Interviewer: A glutamine on one of the target's helices sits amid framework and loop residues of this nanobody. What are the two proteins?

Designer: The target is a DUF4258 domain-containing protein from a Campylobacterota bacterium, possibly just one domain of it, and the binder is a 117-residue VHH. All structures and binding effects here come from computation, with nothing measured at the bench.

Interviewer: Here are the sequences, numbered straight along each chain without an antibody scheme.

Target: MIKFTRHSLERMNNRGISKEMIMLTIQYGENIKDKIILNCKIIKNILTKVNVEMKSKLLKLLDKGGITVVMADDASIITVYNCNR

Starting binder: QVQLQESGGGLVQAGGSLRLSCAASGSTSSIRSMGWYRQAPGKQRELVAVIFEKLTIYADSVKGRFTISRDNAKNTVYLQMDSLRPEDTAVYYCNAPAPRGYAEEYWGQGTQVTVSS

The predicted pose of the binder on its target:
Amino acid sequence: MIKFTRHSLERMNNRGISKEMIMLTIQYGENIKDKIILNCKIIKNILTKVNVEMKSKLLKLLDKGGITVVMADDASIITVYNCNR
Amino acid sequence: QVQLQESGGGLVQAGGSLRLSCAASGSTSSIRSMGWYRQAPGKQRELVAVIFEKLTIYADSVKGRFTISRDNAKNTVYLQMDSLRPEDTAVYYCNAPAPRGYAEEYWGQGTQVTVSS
């Protein structure tokens, strides 16, 4: 089960990152080592391949410049941040 | 190249349980994550649960009541729904987006869940 640290919850709140955005990042993002990355390039690539409702959700993520989720070995989400481009 | 089929929906009384299944067929080796979404009448489709390999995450509205699991031998993802409430009434969809550089995301046709009070 994925857990949120106090630090990650503070980062989400301060940056207007919803739990749904994190869940979408985990589902659609690319896993590289301890990170799951859903950057603007990845979002743009999948926007033409999803239905209208999903496109709307992904456009909100694109407006934020994408999201990277950093995970610990115990599946805790250590931090989240907006990634650019 | 991948087909998804949801099943297990139905009518259940509040407090009851249902187990949804999402069977994948075709070229399933490229599927790394599966998600369950739901859409109530007049509302947008919302993400309910995601499984990525063995990691799971849930929407706050269902956490502690719903459990997503995966049976790789059957290429099937499950959503165990316990302590059902009338607000859980929706069409439930499974989804399997391909990794970056792969073809398209895959959606099932949906299964109706109706929770009566």

How do they meet?

Designer: That glutamine, the target's Gln27, hydrogen-bonds with the binder's Ser33, Tyr37 and Asn95. CDR2 covers a greasy patch including the target's Ile2, Phe4, Met23 and Ile26, while CDR3 reaches target residues Tyr28, Glu30 and Lys49.

Interviewer: Each mutant is built on the running best and compared with it. Does M34V, in CDR1, leave binding intact?

Designer: Yes, and it improves predicted binding, so this becomes the running best. Methionine and valine both only graze the target's Gln27. Nearby, the binder's Ser33 gains a hydrogen bond to Gln27 as Asn95 loses one, and its Val50 and Phe52 pick up the target's Ile26 and Ile36 respectively. The compact, branched valine may help indirectly, by resettling its neighbours.

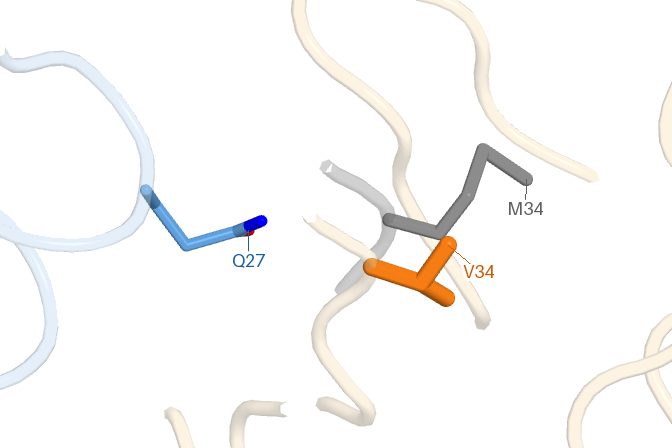
M34V beside the target's Gln27, with the old side chain gray, the new one orange and target residues blue. Each close-up shows one of several predicted models, with close polar atoms joined by dashes; the text follows the consensus of the predictions, so the two can differ.

Interviewer: Verdict on Y58F, in CDR2?

Designer: Detrimental, by prediction. Either residue bonds to the target's Lys19 through its backbone, so removing the hydroxyl costs no evident local contact. Farther off, the binder's Gly101 loses its hydrogen bond to the target's Lys49, but the contacts don't really explain the decline.

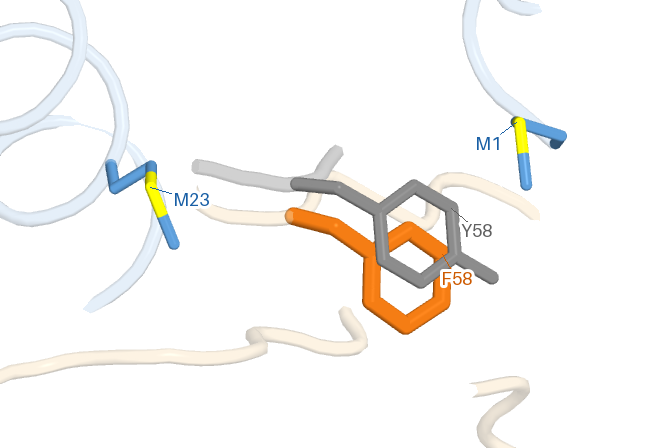
Y58F with the target's Met1 and Met23.

Interviewer: Would you expect S33P, I57L and Y102I together to help this binder engage the target?

Designer: No, they should hinder engagement badly. Proline lacks serine's hydroxyl, so binder position 33 keeps only a backbone bond to the target's Gln27, though it rests against that residue and Ile26. The binder's Leu57 exchanges the target's Lys19 for Ile26, and position 102 stays peripheral. The binder's Asn95 also loses its bond to the target's Tyr28. A weakened polar network is plausible, but no single mutation can be blamed.

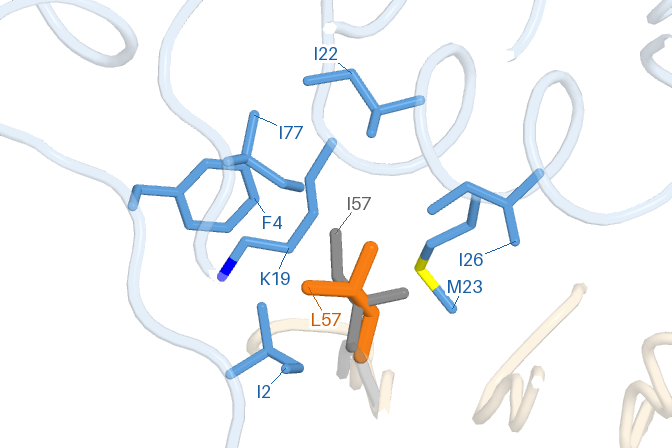
I57L among the target's Ile2, Phe4, Lys19, Met23 and Ile26.

Interviewer: Would you expect T56Q to loosen this binder's hold on the target?

Designer: No, the modelled hold is about the same, so threonine stays. This CDR2 position pairs backbone to backbone with the target's Ile2, which glutamine does equally well. Its longer side chain adds a hydrogen bond to the backbone of the target's Met1, to no clear benefit.

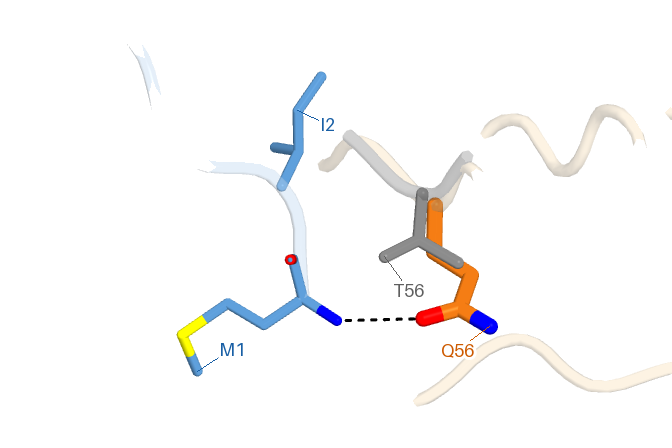
T56Q next to the target's Met1 and Ile2.

Interviewer: Does the combination of T56F, I57Y and R100Y leave binding intact?

Designer: No, it severely impairs predicted binding, and the mutant cannot be placed reliably on the target. In the running best, the binder's Thr56 pairs with the target's Ile2, Ile57 nestles among target residues Ile2, Phe4, Lys19 and Met23, and Arg100 lies at the fringe. Aromatic rings might crowd the CDR2 patch, though that is a guess.

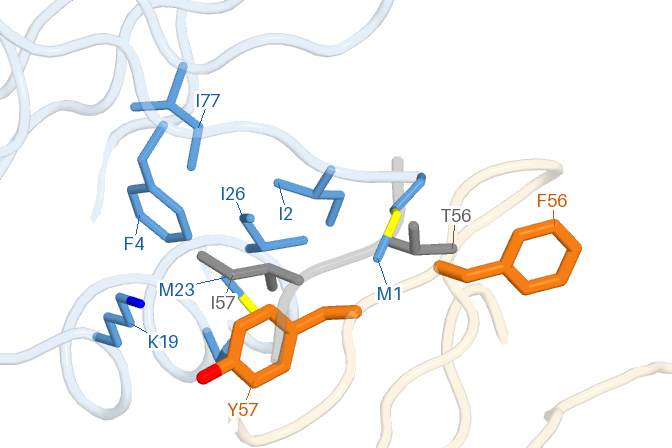
I57Y and T56F with the target's Met1, Ile2, Phe4 and Met23.

Interviewer: Verdict on K54R, in CDR2?

Designer: Neutral in the prediction, and not kept. Lysine skims the target's Met1 and Ala75, while arginine skims its Asp73, Asp74 and Ala75 without forming a salt bridge. Elsewhere, the binder's Arg100 settles against the target's Glu30 and its Gly101 releases the target's Lys49. Swapping positive charges at this edge seems to matter little.

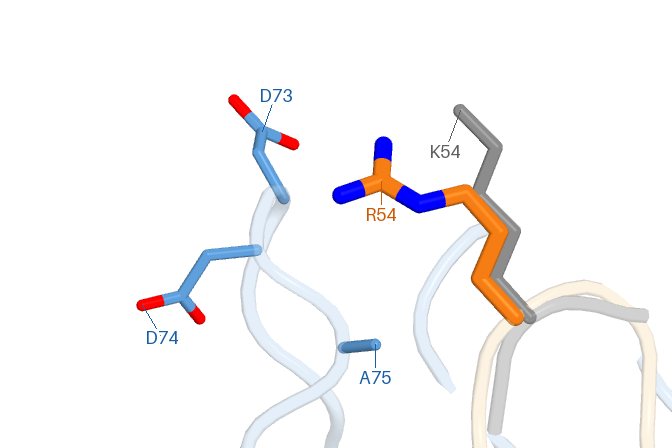
K54R near the target's Asp73, Asp74 and Ala75.

Interviewer: Would you expect G35N, R100H and E104D to help engagement?

Designer: No, they should hinder it greatly, and no dependable arrangement of the complex emerges. All the original residues make only glancing contact: the binder's Gly35 with the target's Gln27, Arg100 with its Glu30 and Asn45, and Glu104 with its Lys49. There may be no room for a side chain at 35, but the contacts don't identify a cause.

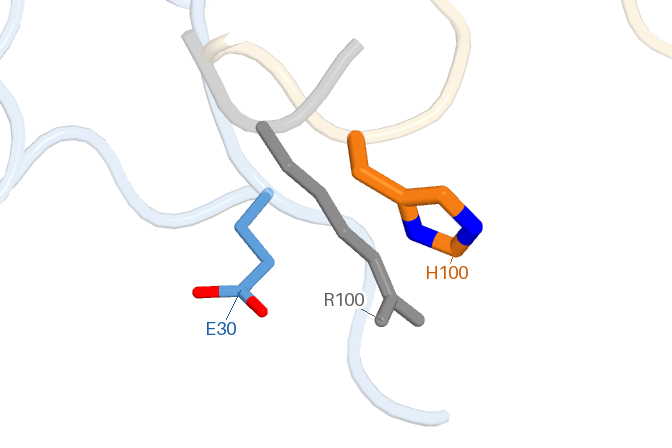
R100H with the target's Glu30.

Interviewer: Would you expect Y102H, in CDR3, to loosen the hold?

Designer: No, the predicted hold is essentially unchanged, and the running best stands. Tyrosine just brushes the target's Lys49, and histidine makes no lasting contact. The binder's Gly101 again loses its bond to Lys49, which suggests that this bond is dispensable.

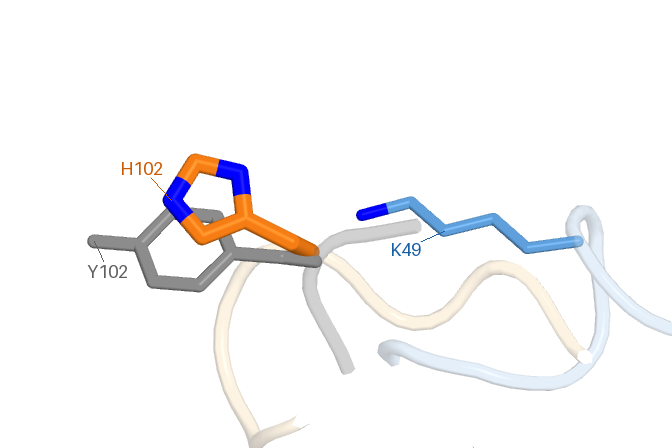
Y102H with the target's Lys49.

Interviewer: Do Y58F, G101S and E105R together leave binding intact?

Designer: No, predicted binding suffers heavily, with no trustworthy placement from which to read new contacts. Y58F is already unfavourable alone. Serine restricts CDR3 where the binder's Gly101 bonded to the target's Lys49. Arginine reverses the charge of the binder's Glu105, which bonded to the target's Tyr28 and leaned on its Val50. Any of these could contribute.

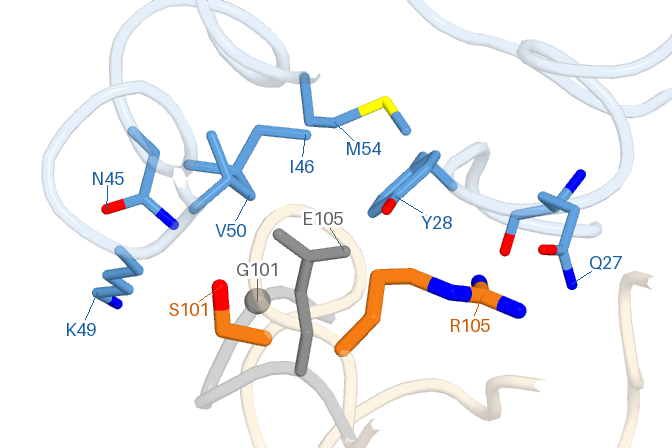
E105R and G101S laid onto the earlier design's pose, with the target's Tyr28, Lys49 and Val50.

Interviewer: Verdict on F52R, in CDR2?

Designer: Beneficial, according to the prediction, and it becomes the running best. Phenylalanine lies against the target's Ile26, Asn31 and Ile36. Arginine keeps contact with both isoleucines and adds hydrogen bonds to the target's Asn31 and the backbone of its Ile26 and Gly29. The spot seems to suit a long, greasy stem ending in hydrogen-bond donors. The gain comes despite the binder's Ser33 losing a bond to the target's Gln27.

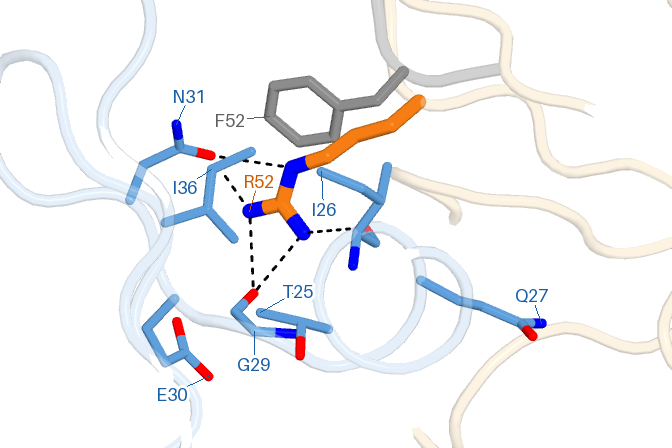
F52R with the target's Ile26, Gly29, Asn31 and Ile36.

Interviewer: Would you expect Y58V to help engagement?

Designer: No, modelled engagement seems unaffected, so tyrosine stays for now. Valine gives up the ring's contact with the target's Met1 but keeps the backbone bond to its Lys19, and the binder's Ala59 meets the target's Met23. A ring is apparently optional here, which leaves the phenylalanine result, on an earlier background, unexplained.

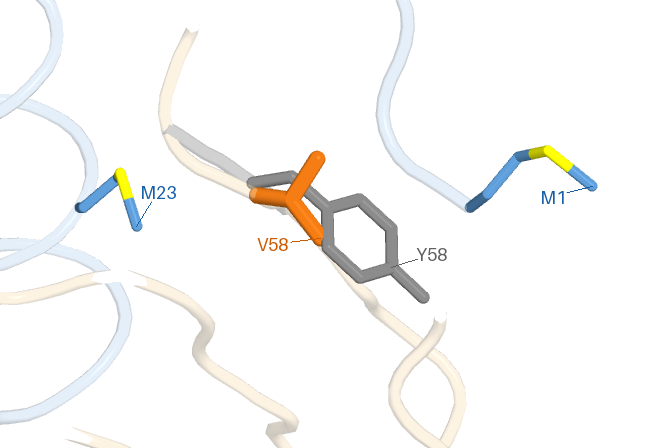
Y58V with the target's Met1 and Met23.

Interviewer: Would you expect P97I, A103P and E105S, all in CDR3, to loosen the hold?

Designer: No, the computed hold stays much the same, and none is kept. The binder's Ile97 covers the target's Gln27 and Tyr28 as proline did. Its Pro103 reaches the target's Ile42 and Ile46, where alanine contributed little, while Ser105 gives up glutamate's bonds to the target's Tyr28 and Lys49. New nonpolar contact may offset the lost polar contact.

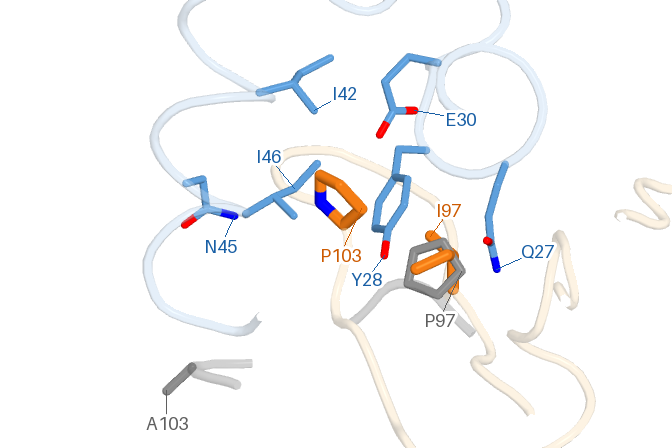
A103P and P97I, with the old binder laid onto the new pose, near the target's Gln27, Tyr28, Ile42 and Ile46.

Interviewer: Do S33L, P97Q and Y102T leave binding intact?

Designer: No, they sharply impair predicted binding, leaving the docking uncertain. The binder's Ser33 had bonded to the backbone of the target's Gln27, and its Pro97 had lain over Gln27 and Tyr28, while Tyr102 was marginal. Greasy bulk at 33 and polarity at 97 could each be a mismatch, but their effects aren't separated.

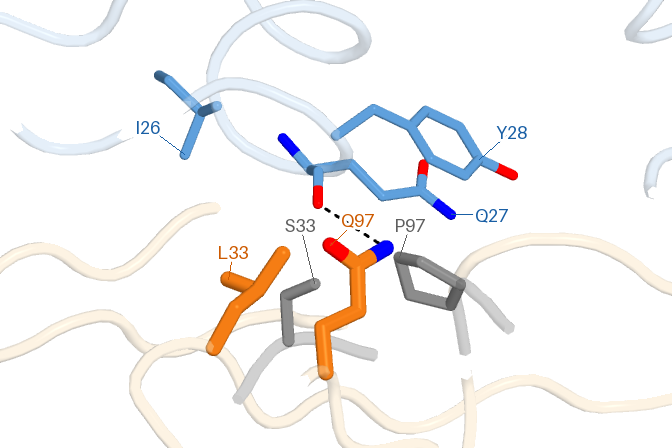
S33L and P97Q around the target's Ile26, Gln27 and Tyr28.

Interviewer: Verdict on T56D?

Designer: Predicted to be neutral, so it is left behind. Aspartate preserves the backbone pairing with the target's Ile2 and touches its Met1, which the binder's Lys63 no longer does. As with glutamine, the main chain appears to do the work.

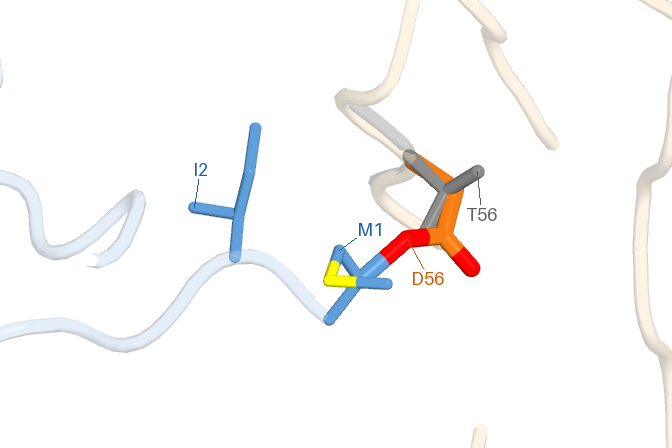
T56D next to the target's Met1 and Ile2.

Interviewer: Would you expect Y102G to help engagement?

Designer: No, engagement looks unaffected in the model, and the running best stands. Tyrosine and glycine both hardly reach the target's Lys49. Since the whole side chain can go, it probably carries little of the interface.

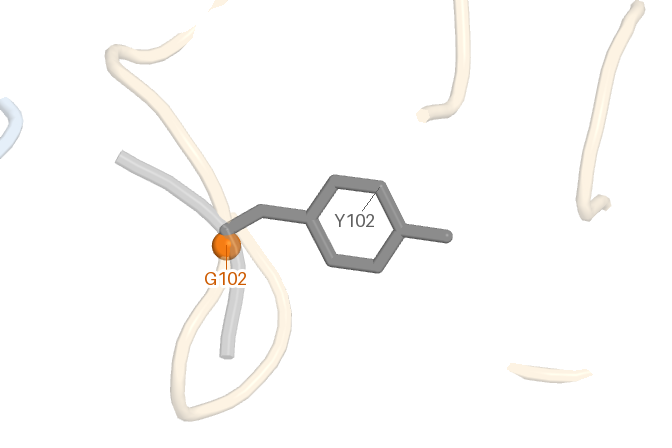
Y102G, with no target residue close enough to be drawn.

Interviewer: Would you expect R32D, Y58V and P99R to loosen the hold?

Designer: No, they tighten the predicted hold, and all are carried into the running best. Where the binder's Pro99 only grazed the target's Lys49, Arg99 bonds to it through its own backbone, lies along the target's Tyr28, and hydrogen-bonds to the backbone of target residues Gln27, Tyr28 and Gly29. The binder's Asp32 drops arginine's bond to that Gly29, and Val58 keeps its backbone bond to the target's Lys19. Arg99 may be taking over from Arg32 to advantage, but no mutant isolates it.

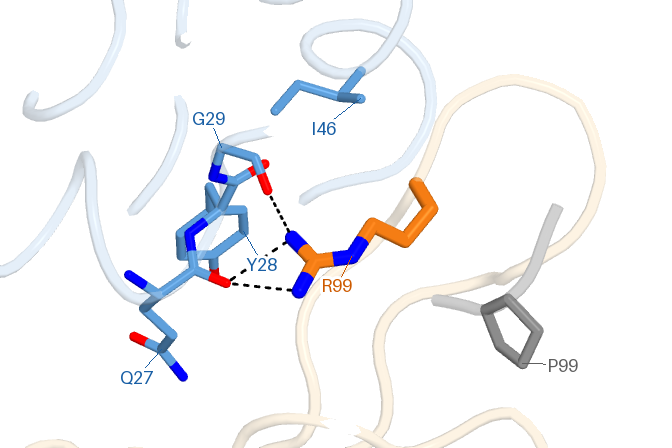
P99R, with the old binder laid onto the new pose, beside the target's Gln27, Tyr28, Gly29 and Ile46.

Interviewer: Do T56Q, R99Y and E105Q leave binding intact?

Designer: No, predicted binding falls steeply. The binder's Tyr99 holds none of arginine's contacts. Its Gln105 still bonds to the target's Tyr28 but loses the target's Val50 and Asn51, and the framework's Gln39 and Arg45 let go of the target's Glu53. Gln56 keeps its backbone pairing and was neutral alone earlier, so suspicion falls on the CDR3 pair.

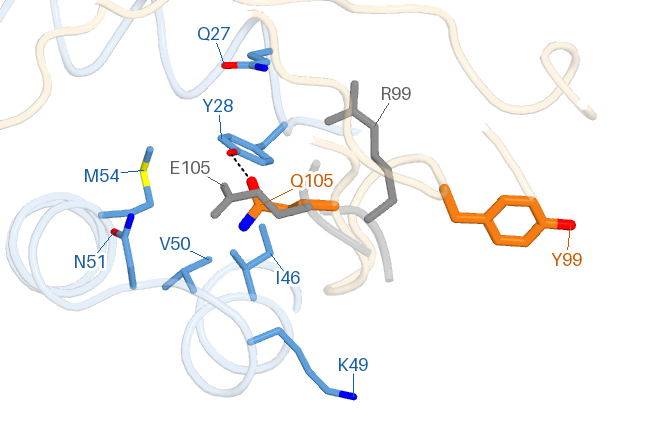
E105Q and R99Y with the target's Gln27, Tyr28, Lys49, Val50 and Asn51.

Interviewer: Which design comes out best overall?

Designer: The one carrying R32D, M34V, F52R, Y58V and P99R. It is predicted to bind far better than the start, with a confidently modelled interface.

Final binder: QVQLQESGGGLVQAGGSLRLSCAASGSTSSIDSVGWYRQAPGKQRELVAVIREKLTIVADSVKGRFTISRDNAKNTVYLQMDSLRPEDTAVYYCNAPARRGYAEEYWGQGTQVTVSS

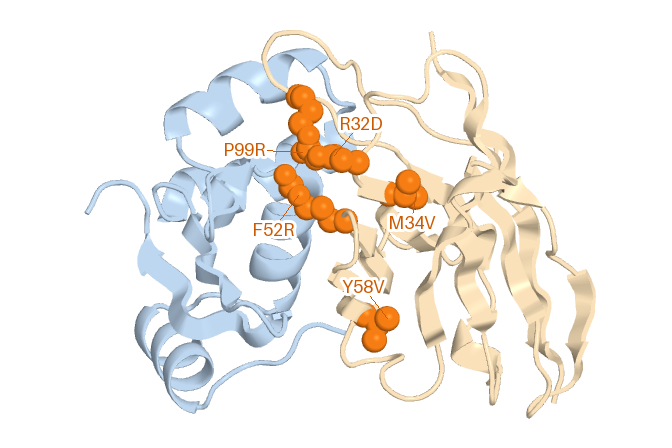
The whole final complex, with the target pale blue, the binder pale orange and side chains that differ from the start as orange spheres.

Interviewer: So what does this target want from a binder?

Designer: The predictions favor hydrogen-bond donors aimed at the target's backbone from Ile26 to Gly29. Arginine at binder position 52 is the clearest case, joined by Arg99 and the small, polar Ser33. The binder's Tyr37 and Asn95 bond to the target's Gln27, with compact Val34 nearby and a nonpolar residue at 97.

Aliphatic side chains at binder positions 47, 50, 55 and 57 cover the greasy patch spanning the target's Ile2 and Met23. Binder positions 56 and 58 work mainly through backbone bonds, and 102 is permissive. Salt bridges join the binder's Arg45, Asp60 and Arg100 to the target's Glu53, Lys19 and Glu30 respectively.

The predictions argue against phenylalanine at binder position 58. More tentatively, since these changes come only in combinations, they favor keeping Ser33, Gly35 and Arg99, and avoiding aromatic bulk at 56 and 57 or a positive charge at 105.